# Designing a minibinder for a pomegranate Rx N-terminal domain

This site poses two chemical problems: covering a long, greasy helical surface, and satisfying the arginines and lysines beside it. The target is an Rx N-terminal domain-containing protein from Punica granatum, and the binder has 67 residues in two helices.

Target: MAFVDLAVSTAVDIAKSMIVPVGRQFGYALFYKRNIQALKGELEKLHDARVGFETRCDAAVRNGEIVENEVSKWLDDVMTEEENANKQLKDWKVVMKRCFHGWIPNPKTRYVIGRKAKKVMLAIQELRGEGNFQVISHPDVPEGAVIDPTTFQISVKNKLTFYGSISPR

Starting binder: DKLEELIFLVKELIKYAKEIKFQSKELKKLEKSKKSSEEEIEEADFAVFETATKLIKTLNKIKKFKN

Predicted structure:
Amino acid sequence: MAFVDLAVSTAVDIAKSMIVPVGRQFGYALFYKRNIQALKGELEKLHDARVGFETRCDAAVRNGEIVENEVSKWLDDVMTEEENANKQLKDWKVVMKRCFHGWIPNPKTRYVIGRKAKKVMLAIQELRGEGNFQVISHPDVPEGAVIDPTTFQISVKNKLTFYGSISPR
Amino acid sequence: DKLEELIFLVKELIKYAKEIKFQSKELKKLEKSKKSSEEEIEEADFAVFETATKLIKTLNKIKKFKN
Repeated sequence: MAFVDLAVSTAVDIAKSMIVPVGRQFGYALFYKRNIQALKGELEKLHDARVGFETRCDAAVRNGEIVENEVSKWLDDVMTEEENANKQLKDWKVVMKRCFHGWIPNPKTRYVIGRKAKKVMLAIQELRGEGNFQVISHPDVPEGAVIDPTTFQISVKNKLTFYGSISPR
Repeated sequence: DKLEELIFLVKELIKYAKEIKFQSKELKKLEKSKKSSEEEIEEADFAVFETATKLIKTLNKIKKFKN
């Protein structure tokens, strides 16, 4: 009786002393769904930023400007990271689908998903932070007017009828 | 017998707690180092999680000795 009570109390105290060193790891397993949602939120913001910069870059090119190399590289990096994140979310959707059949993933699976979701989310946040370009393009050398029929043709494409259309933007 | 099993489980719990302290320190070293690969950090982080899971399982076995 007294020995069992002492052993159990000691074991509980030892386990309590581990809360700090293991809190992060267990947090991944406990809050894996929250981490997935945070990733989805950041991914949506990253996508919106990419579309916005692409629109501005397209306009600059039509005006005869040259997109800065750092902007082009950032757009490529963003597209790669969006693809990576979407692949991860798709793979986890299969696992999450099993959860709706009345069971939850084991703790290891939750840890793996939670950790990876957090890491991808943070990488997306870093990319979004790097996307604060003051200047996205510069004029081409003095002959900046765009007269290329192909460029004009692309700009009119959204309205189809050349003679009766308003140029889209 | 039951008393011997309880003593074994407590020793095992202490072993896992010591492993966690060591692994947590190793993980912090890897996270601070510029030379560490992401794979090394992932493996060290998982080692902490895995040993902590064993500690919890052992704790639950110990708690079952209460009546």

All structures and binding effects here are computed, not measured, and may be mistaken. Each step makes paired swaps in the binder and is compared with the reference, the best design so far.

## Step 1: I20F/K66P

Q: Is the I20F/K66P variant predicted to bind more strongly?

A: No, it appears to bind far more weakly, with no reliable pose. In the reference, binder Ile20 rests against target Met18, Pro21 and Val22, and binder Lys66 against target Val8. Phenylalanine may crowd the former patch, or proline may disturb the end of helix 2.

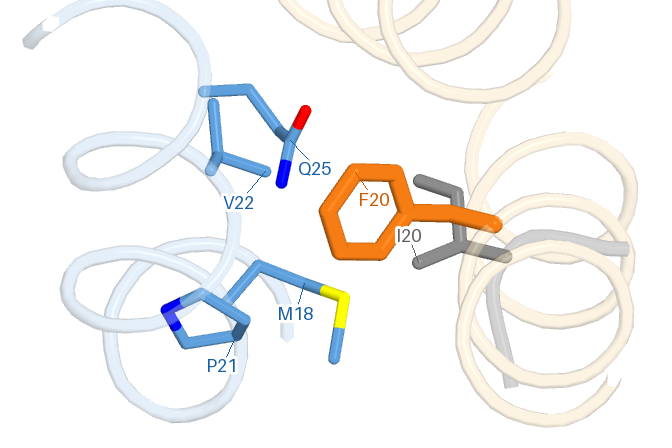
I20F beside target Met18, Pro21 and Val22, with the old side chain gray, the new one orange and target residues blue. In every panel, a dashed line is a polar contact in that particular model; the discussion ignores those that don't recur across predictions.

## Step 2: E38G/L55I

Q: Is predicted binding preserved, improved or reduced following E38G/L55I?

A: Greatly reduced, and the placement becomes uncertain. Glycine cannot form binder Glu38's salt bridges to target Arg115 and Lys119. Isoleucine branches closer to the backbone than binder Leu55, so it may also fit poorly against target Ala15.

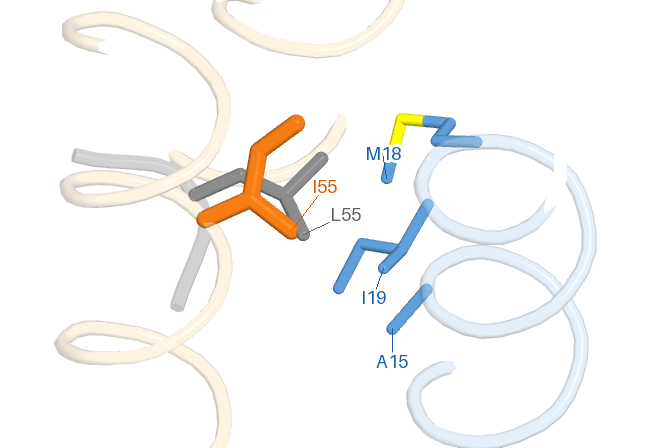
L55I near target Ala15, Met18 and Ile19.

## Step 3: E38D/F49T

Q: Is modelled binding worse or better with E38D/F49T?

A: Much worse, with no dependable complex. Aspartate keeps binder Glu38's charge but shortens its reach. Threonine is probably too small to replace binder Phe49, whose ring lies among target Gln25, Phe26, Pro107, Lys108 and Tyr111.

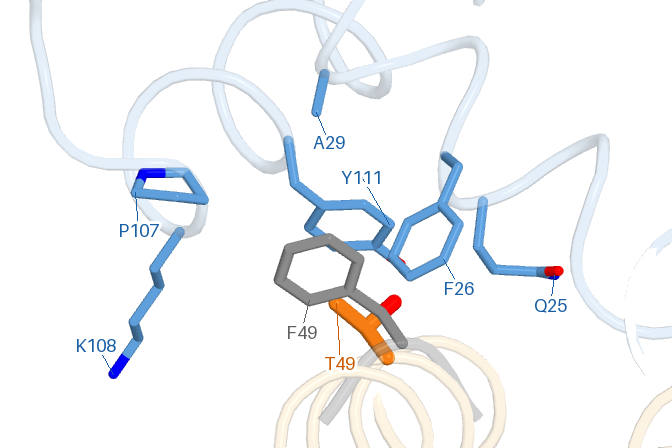
F49T laid onto the reference pose, with target Gln25, Phe26, Pro107 and Tyr111.

## Step 4: L13V/V48S

Q: Does L13V/V48S make the binder bind better in the prediction?

A: No, it binds far worse, and its position is unresolved. Binder Leu13 covers target Ala11 and Ile14, while binder Val48 meets target Val22 and Gln25. Both swaps remove nonpolar surface, which plausibly loosens the fit.

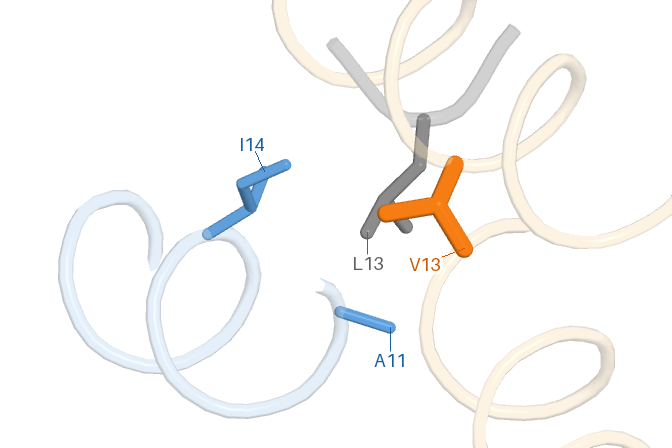
L13V beside target Ala11 and Ile14.

## Step 5: L6Y/V48R

Q: Does L6Y/V48R weaken predicted binding?

A: Yes, severely, leaving no trustworthy pose. Tyrosine may be too bulky where binder Leu6 nestles against target Phe3, Val4 and Ala7. Arginine at binder position 48 would put a long, charged side chain beside nonpolar target Val22.

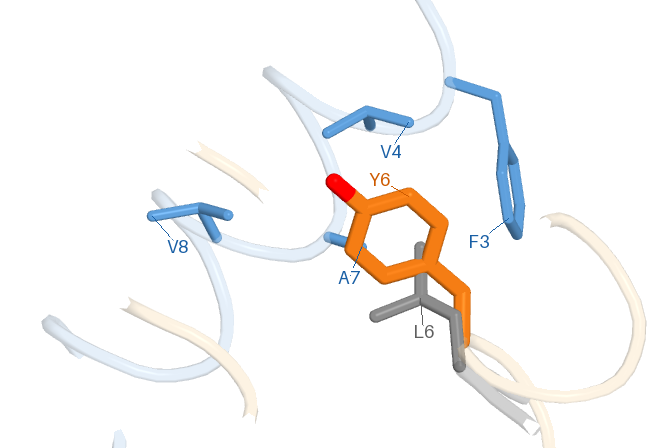
L6Y laid onto the reference pose, with target Phe3, Val4 and Ala7.

## Step 6: A17L/F49W

Q: Is computed binding diminished in the A17L/F49W variant?

A: Yes, sharply, and no clear arrangement emerges. Both swaps add bulk: at binder Ala17, against target Met18, and at binder Phe49, between target Phe26 and Tyr111. Crowding is plausible, but this step cannot locate it.

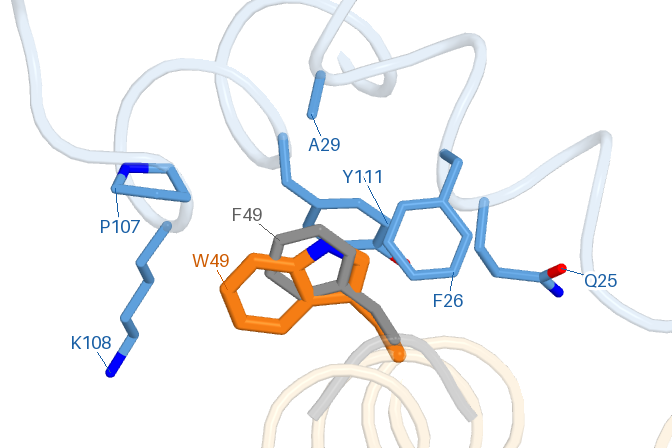
F49W among target Gln25, Phe26, Pro107 and Tyr111.

## Step 7: T53W/L59K

Q: Is the T53W/L59K variant predicted to bind more strongly?

A: No, it appears far weaker. Binder Thr53 only grazes target Phe26, whereas tryptophan reaches target Pro107. Lysine at binder position 59 keeps target Ala11 and trades Val12 for Ala15, bringing charge into a greasy patch at a likely cost. Binder Ile14 and Lys21 also lose their hold on target Ile14 and Met18, respectively.

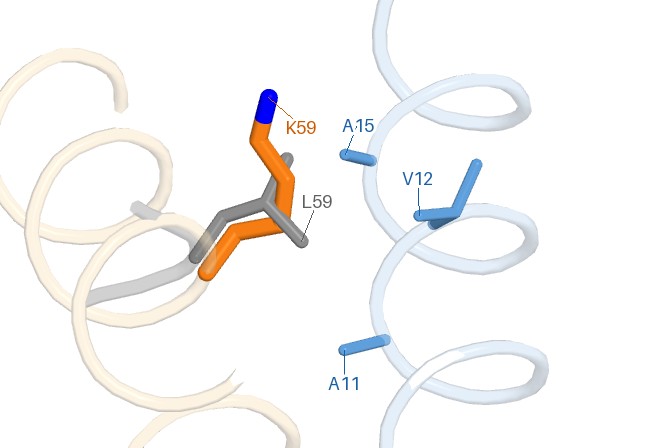
L59K beside target Ala11, Val12 and Ala15.

## Step 8: E38Q/L59I

Q: Is predicted binding preserved, improved or reduced following E38Q/L59I?

A: Heavily reduced, without a credible pose. Glutamine resembles binder Glu38 in shape but lacks the charge that attracts target Arg115 and Lys119. Isoleucine may also suit target Ala11 and Val12 less well than binder Leu59 does.

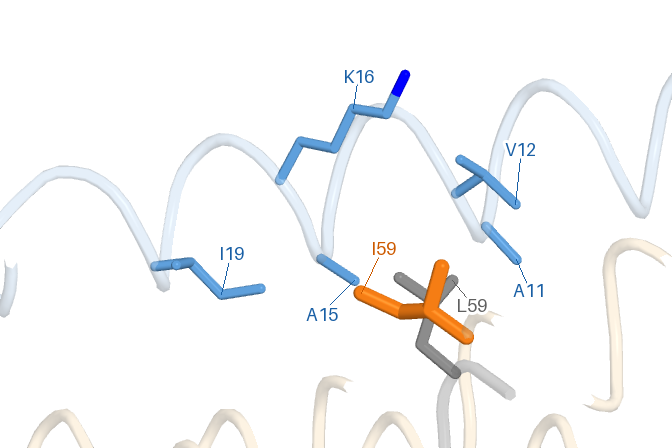
L59I near target Ala11, Val12 and Ala15.

## Step 9: L3E/V10L

Q: Is modelled binding worse or better with L3E/V10L?

A: Better. Binder Val10 scarcely reaches target Ala7, but the longer leucine settles against both Ala7 and Ala11. Binder position 3 still touches target Phe3 as glutamate. Filling space over the small alanines may explain the gain, though neither swap is tested alone. Both enter the reference.

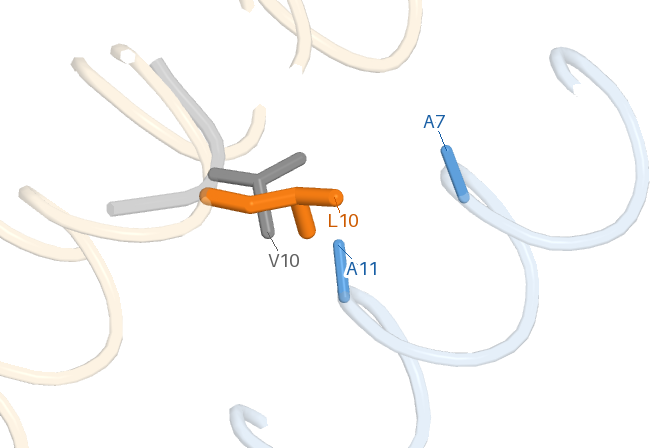
V10L beside target Ala7 and Ala11.

## Step 10: I56W/K66R

Q: Does I56W/K66R make the binder bind better in the prediction?

A: No, binding stays about the same. Tryptophan gives up binder Ile56's contact with target Phe26. Arginine stays against target Val8 but lacks the salt bridge that binder Lys66 makes to target Asp5 in this reference. These contacts seem dispensable, but neither swap is kept.

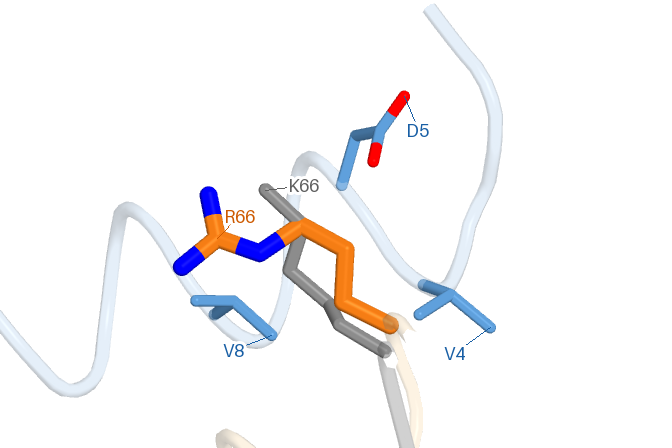
K66R near target Val4, Asp5 and Val8.

## Step 11: L55F/K63M

Q: Does L55F/K63M weaken predicted binding?

A: Yes, greatly. Binder position 55 extends from target Ala15 to Ile14, Met18 and Val22 as well, and position 63 goes from brushing target Val8 to lying against Val8 and Val12.

Elsewhere, binder Ile20 loses target Val22, and the salt bridges rearrange: binder Glu31 switches from target Arg24 to Arg115, binder Glu38 loses target Arg115, and binder Glu42 gains target Lys116. The added bulk may shift the binder, so extra contacts need not mean a better fit.

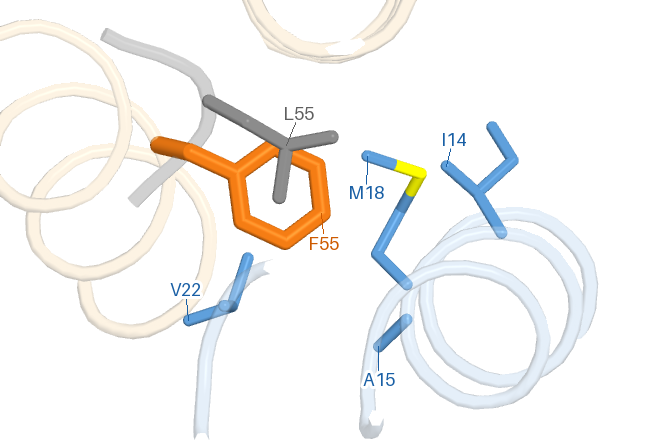
L55F among target Ile14, Ala15, Met18 and Val22.

## Step 12: E31Y/A52N

Q: Is computed binding diminished in the E31Y/A52N variant?

A: Yes, drastically, and the binder cannot be placed with confidence. Tyrosine removes binder Glu31's salt bridge to target Arg24. Asparagine is larger and more polar than binder Ala52, probably an awkward match for target Val22 and Phe26.

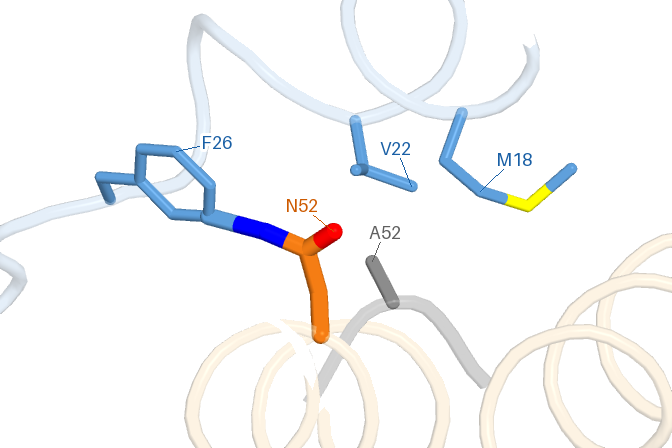
A52N near target Met18, Val22 and Phe26.

## Step 13: F49Y/I62L

Q: Is the F49Y/I62L variant predicted to bind more strongly?

A: No, it appears much weaker, with no settled pose. Tyrosine adds a hydroxyl to binder Phe49 that may lack a partner near target Phe26 and Pro107. Leucine reshapes binder Ile62, which sits against target Val8 and Ala11.

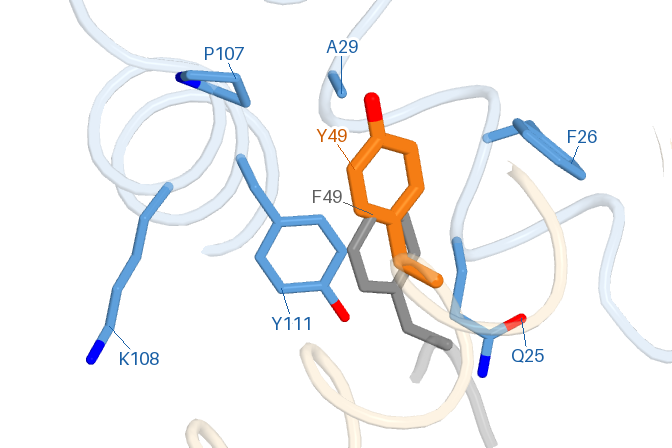
F49Y among target Gln25, Phe26, Pro107 and Tyr111.

## Step 14: A52G/L59F

Q: Is predicted binding preserved, improved or reduced following A52G/L59F?

A: Improved. Phenylalanine at binder position 59 keeps target Ala11 and Val12 and adds Ala15, while glycine at 52 nearly withdraws from target Val22 and Phe26. Binder Phe49 gains target Ala29, and binder Leu55 moves from target Ala15 to Met18. A larger ring and a smaller residue may together let helix 2 seat better. Both swaps join the reference.

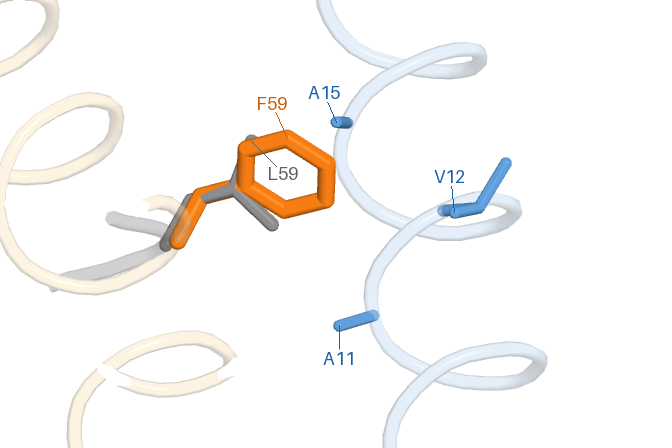
L59F beside target Ala11, Val12 and Ala15.

## Step 15: E38I/E42K

Q: Is modelled binding worse or better with E38I/E42K?

A: Far worse, and the pose is in doubt. Isoleucine removes binder Glu38's salt bridges to target Arg115 and Lys119. Binder Glu42 only skims target Tyr111 and Arg115 in this reference, but lysine there could repel the basic patch.

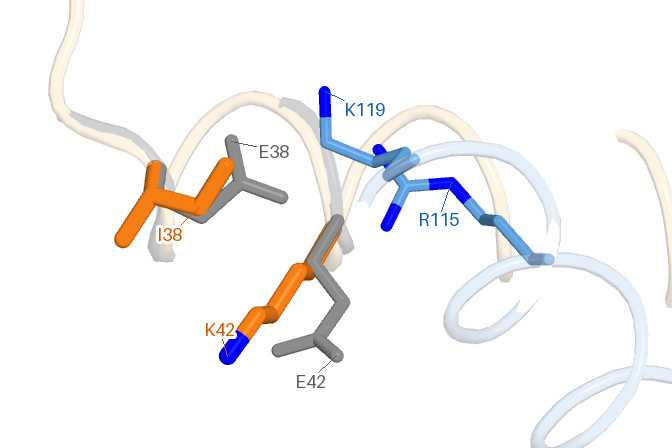
E38I/E42K laid onto the reference pose, with target Arg115 and Lys119.

## Step 16: I7M/F49W

Q: Does I7M/F49W make the binder bind better in the prediction?

A: No, binding is comparable, so the reference stands. Methionine keeps binder Ile7's contact with target Phe3. Tryptophan retains binder Phe49's partners and adds target Lys108, while binder Leu10 loses target Ala7. Since tryptophan fits here, A17L becomes the likelier cause of step 6's drop, although the reference has since changed.

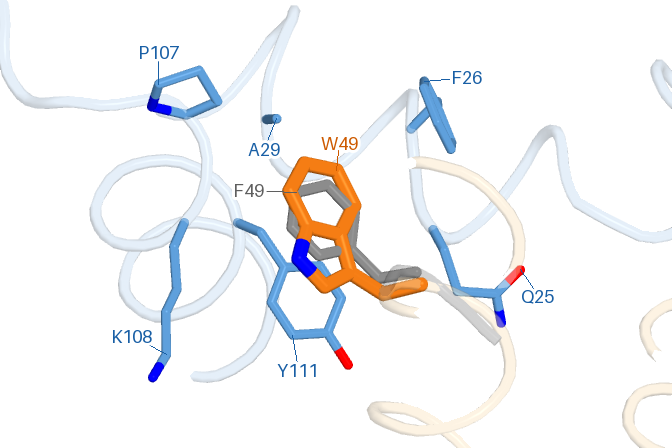
F49W among target Phe26, Ala29, Lys108 and Tyr111.

## Step 17: F46L/I62L

Q: Does F46L/I62L weaken predicted binding?

A: No, binding looks unaffected, and neither swap is kept. Leucine preserves binder Phe46's contacts with target Lys108 and Tyr111, including a backbone hydrogen bond to Tyr111. Binder Leu62 keeps target Ala11 but loses Val8, and binder Glu50 gains a salt bridge to target Lys108. This tolerance of I62L casts suspicion on F49Y in step 13, albeit on a different reference.

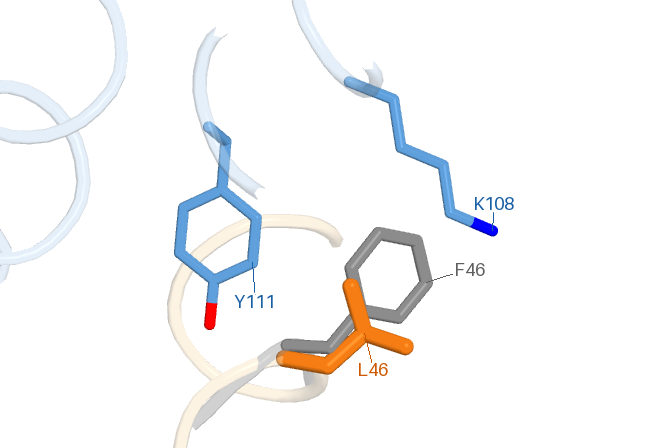
F46L beside target Lys108 and Tyr111.

## The final design: L3E/V10L/A52G/L59F

The best design comes from step 14. It is predicted to bind better than the starting binder, with a confidently modelled interface.

Final binder: DKEEELIFLLKELIKYAKEIKFQSKELKKLEKSKKSSEEEIEEADFAVFETGTKLIKTFNKIKKFKN

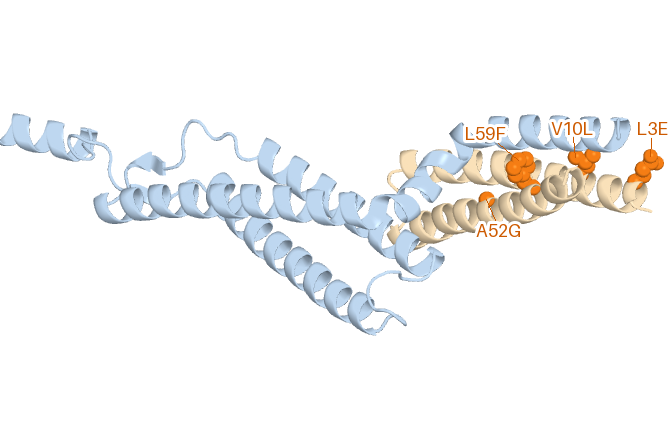
The final complex, with the target pale blue, the binder pale orange and side chains that differ from the start as orange spheres.

## What this target wants

The predictions favor closely fitted nonpolar side chains along the greasy surface. Binder Leu6, Leu10, Leu13 and Phe59 cover the stretch from target Phe3 to Ala15. Binder Ile20, Val48 and Leu55 cover target Met18 and Val22, with small residues favored at binder positions 17 and 52. Binder position 49 suits phenylalanine, or tryptophan in the final background, between target Phe26 and Tyr111. Positions 3, 7, 46, 56 and 62 appear more forgiving.

At the basic patch, the predictions favor acids: binder Glu31, Glu38 and Asp45 pair with target Arg24, Arg115 and Lys119. Every variant replacing Glu38 fares far worse, while Asp45, which also hydrogen-bonds to target Gln25 and Tyr111, is never varied.

The patterns to avoid are loss of those acids, positive charge at binder position 42, polar or charged side chains at 48, 49, 52 and 59, and extra bulk at 6, 17, 20 and 55. Because swaps always come in pairs, each single-position preference remains an inference.